Target, an archaeal lipoate-protein ligase: MKNIKEVNGYSVGEIKASKYLRVVLRKKDDNVIEDIKIIGDFFAFPESAVDSLEDDLKGKTLEEALNIVEGYDVIFTGITKEDLKNAIKQAFKGGKNL

Starting design, a minibinder of 92 residues: SDEDEVEALRDGRGVSKRAQRRRALAAYRRGEAPEAAVRIVLEALVDAVEVVGSVERALSMVMAAMREAGLSEEQVRELGARVLERYRREYQ

This is the structural model for those sequences.
Amino acid sequence: MKNIKEVNGYSVGEIKASKYLRVVLRKKDDNVIEDIKIIGDFFAFPESAVDSLEDDLKGKTLEEALNIVEGYDVIFTGITKEDLKNAIKQAFKGGKNL
Amino acid sequence: SDEDEVEALRDGRGVSKRAQRRRALAAYRRGEAPEAAVRIVLEALVDAVEVVGSVERALSMVMAAMREAGLSEEQVRELGARVLERYRREYQ
Repeated sequence: MKNIKEVNGYSVGEIKASKYLRVVLRKKDDNVIEDIKIIGDFFAFPESAVDSLEDDLKGKTLEEALNIVEGYDVIFTGITKEDLKNAIKQAFKGGKNL
Repeated sequence: SDEDEVEALRDGRGVSKRAQRRRALAAYRRGEAPEAAVRIVLEALVDAVEVVGSVERALSMVMAAMREAGLSEEQVRELGARVLERYRREYQ
């Protein structure tokens, strides 16, 4: 697939900050996160917070997802919550931005 | 290219520091590859110190992550001590 912006209904948002960050998500009805994975060269404390966050973002609109990220009880290293919010926005639009 | 994007999507888990740390800590728990665990936990400690401004707090955070990975309290103390000693020698 030479021009695909998504694979198996998943689309990618990717931010290069001081460390690599990639968000992969599948949308339902172009409005709601059905599934999401947060991947990259960063650490999170507590470690389980990333998995919990992924679960909490399921079923959410973009606006809801950004609010959840901002208020989440987690410390990231290498990335910021702003970086993560931007990656989620990018993945929601179905493409990558510089 | 689209092919690069497809491979990156499928292979993203392989480059994740979280996955690398989980793998290294699982090996450590089995008594294997202790230097790999020291290196990746040290990287996490250095990064955490920069964010929270305290070696003591950052160490507590990475040791909690070791517990999350299933290390025994003895292993947490042992690995924590090795990482802290390496940190002090190399970064302070």

The site on the target includes nonpolar strand residues (V7, V12, V24, I39), a loop at D41 and F42, and the aromatic pair F43 and F45 near I75 and T77. A target helix adds the acidic E47, D51 and E54. All structures and changes in binding described here are computed, and none has been checked by experiment.

Each variant makes one edit to the working design, the best binder so far. Edited positions always belong to the binder.

Binder E68 hydrogen-bonds to the backbone of target E47 and S48, and to the S48 side chain. What follows from changing E to H at position 68?

Result: The edit is predicted to weaken binding and is dropped. Histidine makes no lasting contact with the target, probably because its ring cannot accept several hydrogen bonds at once as a carboxylate can.

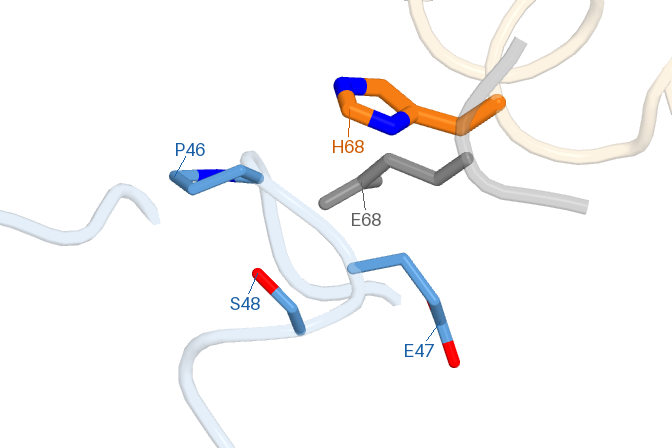
E to H at position 68, with the old side chain in gray, the new one in orange and target P46, E47 and S48 in blue. Each close-up shows one of several predicted models, with close polar atoms joined by dashes; the description keeps to bonds found in a majority of the models.

Binder R13 lies in a loop and has no stable contact with the target. How does R to Y at position 13 fare?

Result: Predicted affinity increases, and this variant becomes the working design. The tyrosine rests against target Y20, while binder R18 gains bonds to target I38 and E54 and some other salt bridges are lost. Either the aromatic contact or this rearrangement could explain the gain.

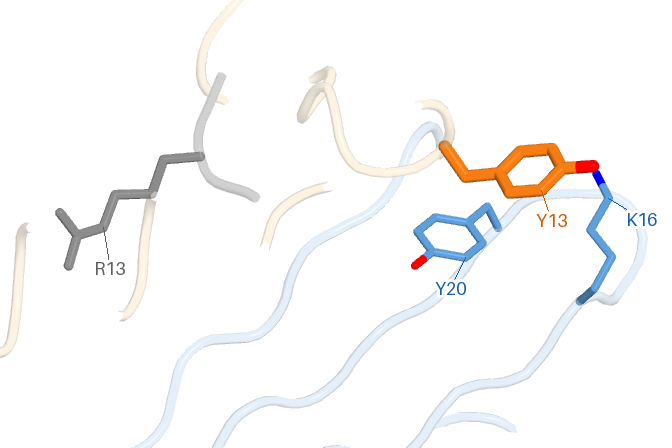
R to Y at position 13 near target K16 and Y20, with the old binder laid onto the new pose.

In helix 2, binder K17 shares a backbone hydrogen bond with target G40 and lies against D41, F42 and F43. What does K to F at position 17 do?

Result: Predicted affinity is about unchanged, so lysine stays. Phenylalanine touches target G40 and D41 but loses the hydrogen bond. New contacts between binder R21 and target D41 may offset the loss.

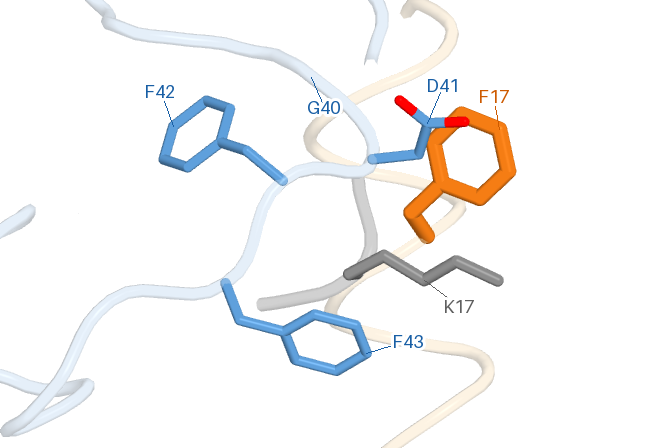
K to F at position 17, with target G40, D41, F42 and F43.

Binder E68, in helix 4, hydrogen-bonds to target E47 and S48 but sits near the like charge of E47. What is the effect of E to W at position 68?

Result: The variant scores far below the working design. Tryptophan leans on the same two residues without hydrogen-bonding to them. Those bonds appear to be worth more than relief from charge repulsion.

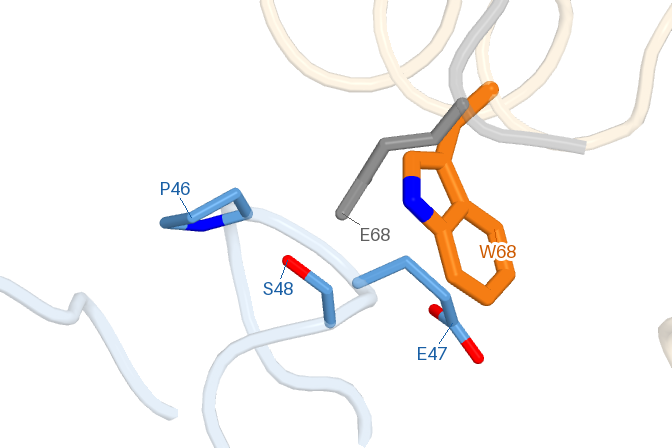
E to W at position 68, beside target P46, E47 and S48.

Binder E43, in helix 3, touches target F43. What happens when its charge is reversed by E to K at position 43?

Result: This is predicted to diminish binding. Lysine still touches target F43, but binder K17 and R18 lose their hydrogen bonds to the target backbone. Added positive charge near target K19 may unsettle the region.

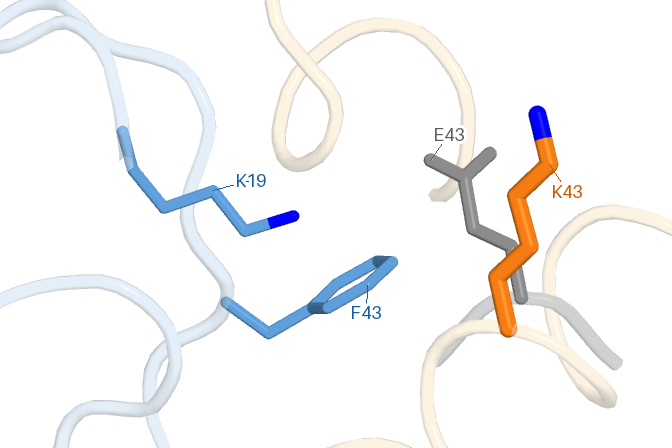
E to K at position 43, with target K19 and F43.

In helix 1, binder E5 rests on target V7 and N8 and hydrogen-bonds to N8. How does E to G at position 5 compare?

Result: Predicted affinity decreases. Glycine only grazes those residues, and binder K17 and R18 again lose their bonds to the target backbone. Removing the side chain probably costs both direct contact and helix stability.

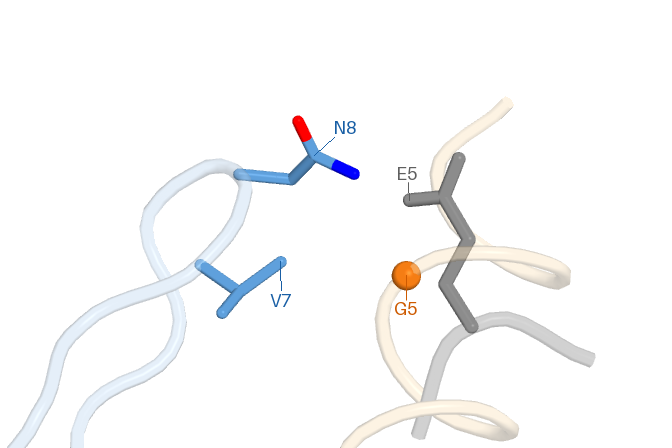
E to G at position 5, next to target V7 and N8.

Binder R18, in helix 2, forms salt bridges with target D51 and E54, hydrogen-bonds to the I38 backbone and touches E47 and V50. What comes of R to N at position 18?

Result: The variant scores below the working design. Asparagine instead contacts target F43 and A44, bonding to the backbone of the latter. Short and neutral, it seems a poor replacement for a side chain that pairs with the acidic helix.

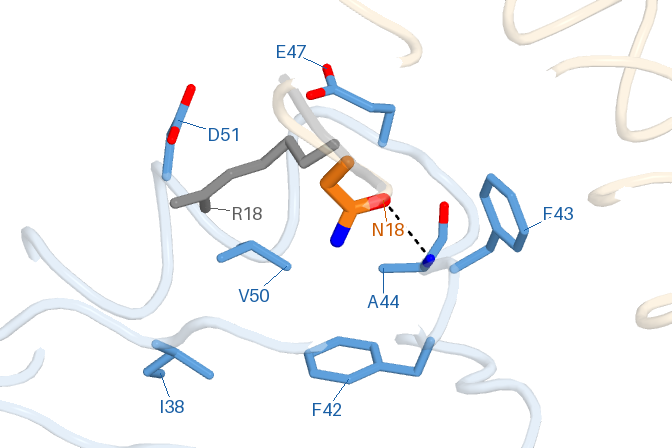
R to N at position 18, among target I38, F43, A44, E47, V50 and D51.

The same arginine links target I38 to the acidic helix. What if it gives way to an aromatic ring, through R to F at position 18?

Result: The edit is predicted to weaken binding. Phenylalanine contacts only target F42, and one nonpolar contact apparently cannot repay two salt bridges and a hydrogen bond.

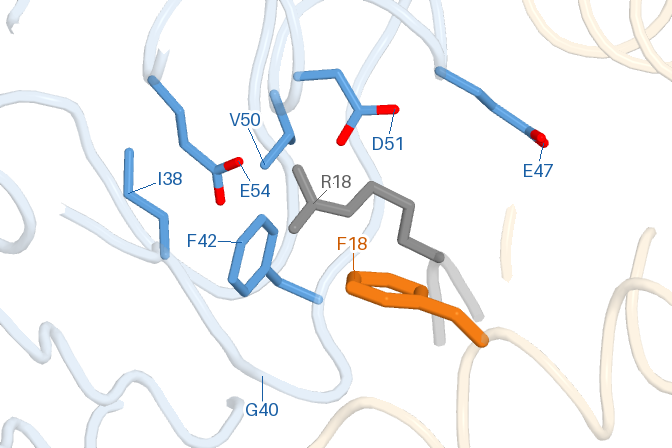
R to F at position 18, with target I38, F42, E47, D51 and E54.

Binder G14 is a loop residue with no persistent target contact. What does G to F at position 14 bring?

Result: Predicted affinity decreases, although the ring reaches target I39. The contacts do not explain this well; the loop may depend on the flexibility of glycine.

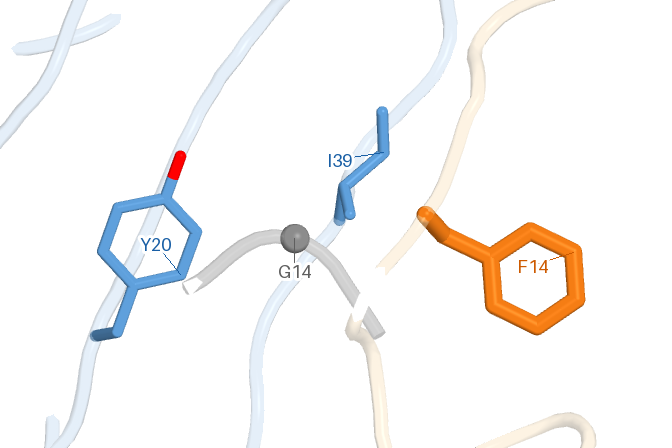
G to F at position 14, near target Y20 and I39.

The working design still has R18, bonded to target I38, D51 and E54. How does R to Y at position 18 fare?

Result: It is predicted to diminish binding greatly. Tyrosine keeps the hydrogen bond to target I38 and touches F42 and V50, but forms no salt bridge. Lost charge is the likely cost shared by N, F and Y here, though it does not explain why tyrosine fares worst.

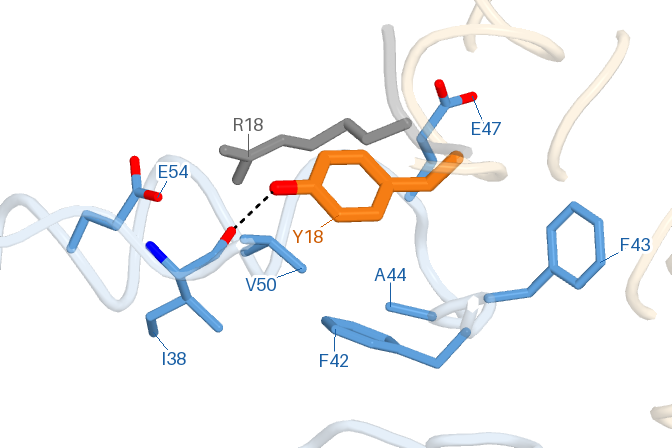
R to Y at position 18, among target I38, F42, E47, V50 and E54.

Binder R57, in helix 4, only brushes target I75. What is the effect of R to L at position 57?

Result: The variant scores below the working design. Leucine makes no stable contact with the target, and the other contacts are unchanged, so the cause is unclear.

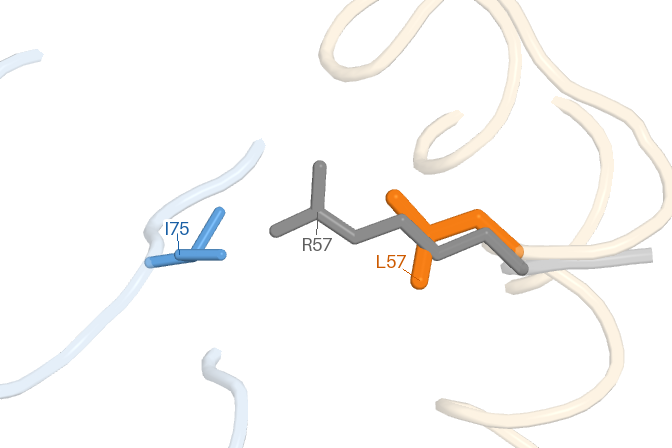
R to L at position 57, with target I75.

Binder S16, in the loop just before helix 2, makes glancing contact with target I39 and G40. What follows from S to D at position 16?

Result: The edit is predicted to strengthen binding and joins Y13 in the working design. Aspartate settles against target I39 and hydrogen-bonds to the G40 backbone, while binder R21 regains a salt bridge with target E47. The added bond probably helps fasten the start of helix 2 to the target strand.

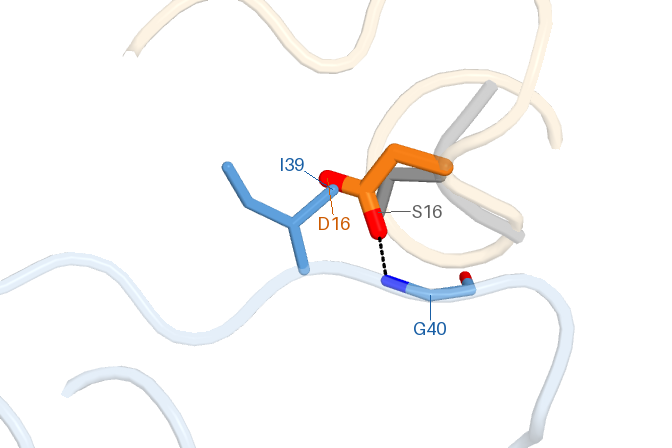
S to D at position 16, beside target I39 and G40.

Binder V51, in helix 3, sits against target T77. What happens with V to P at position 51?

Result: Predicted affinity decreases sharply. Proline still meets target T77, but binder D47 no longer does. Lacking a backbone amide hydrogen, proline probably distorts the helix.

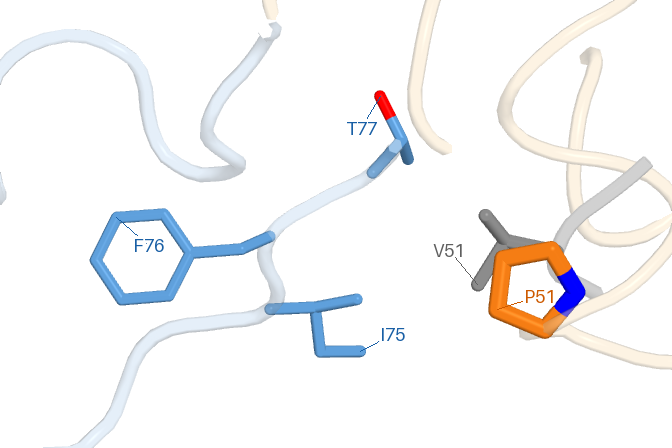
V to P at position 51, with target I75, F76 and T77.

That valine therefore remains against target T77. How does V to G at position 51 compare?

Result: This variant scores far below the working design. Glycine hardly reaches target T77, and the binder's contacts around target F43 shift. Glycine and proline both suit helices poorly, so this position likely needs a regular backbone as well as a side chain for packing.

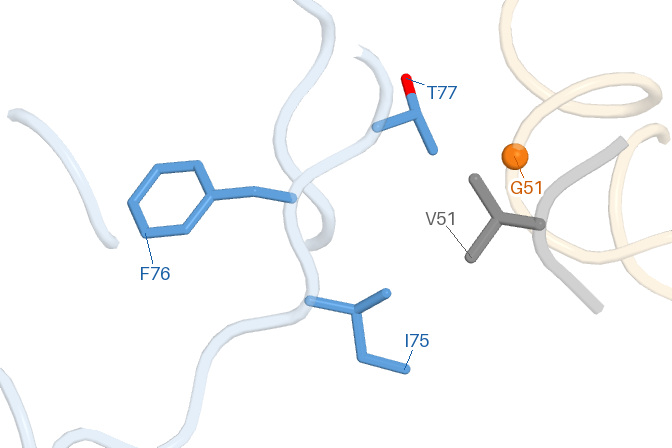
V to G at position 51, near target I75, F76 and T77.

Binder A44, in helix 3, lies against target F43. What does A to F at position 44 do?

Result: It is predicted to weaken binding substantially. The ring touches both target F43 and F45, but binder I40 loses contact with target F43, and binder M61 with target I75. The extra bulk seems to push neighboring contacts apart.

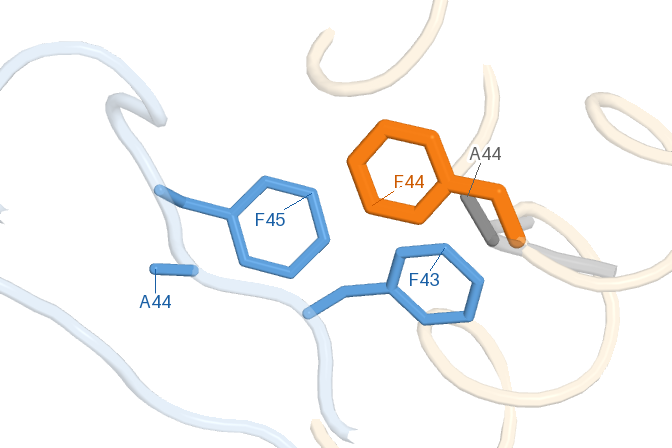
A to F at position 44, with target F43, A44 and F45.

With the binder's alanine still on target F43, what comes of A to W at position 44?

Result: Predicted affinity decreases steeply. Tryptophan spans target F43, F45 and E47, while binder E5, K17 and R22 each lose a contact. As with phenylalanine, the likely problem is a large ring in a space suited to a methyl group.

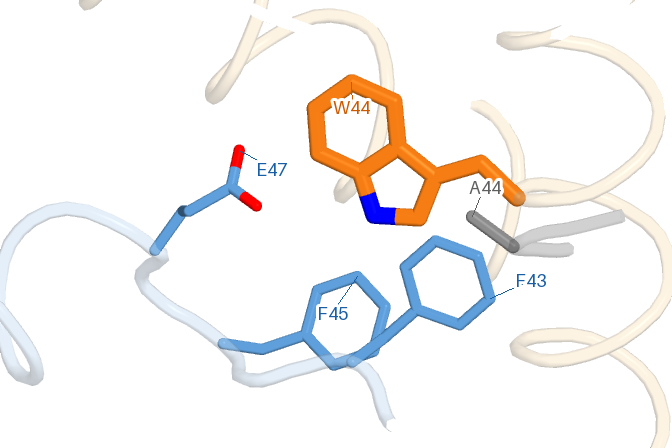
A to W at position 44, against target F43, F45 and E47.

The best design carries R to Y at position 13 and S to D at position 16. It is predicted to bind far more strongly than the starting design, and its interface is modelled with confidence.

Final design: SDEDEVEALRDGYGVDKRAQRRRALAAYRRGEAPEAAVRIVLEALVDAVEVVGSVERALSMVMAAMREAGLSEEQVRELGARVLERYRREYQ

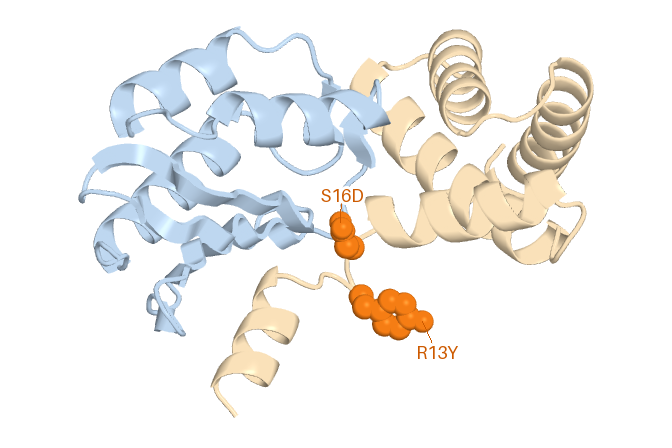
The final complex, with the target in pale blue, the binder in pale orange and the side chains changed from the start as orange spheres.

The predictions favor a binder that meets the target's acidic helix with long, positive side chains. Arginine at position 18 pairs with target D51 and E54, supported by binder R21 and R22, which are not tested by any edit. Carboxylates are favored at positions 16 and 68, where they hydrogen-bond to the target backbone at G40 and at E47 and S48, respectively. Tyrosine is preferred to arginine at position 13, although its contact with target Y20 is not a steady feature of the final model. Position 17 accepts lysine or phenylalanine.

Over target F43, F45 and T77, the predictions favor close packing from intact helices, with a small alanine at position 44 and valine at 51, alongside the unedited binder I40, A48, M61 and V62. They also favor keeping binder E5, G14 and R57. They argue against large rings at positions 44 and 68, neutral replacements at 18, lysine at 43, and glycine or proline in the helices that line the interface.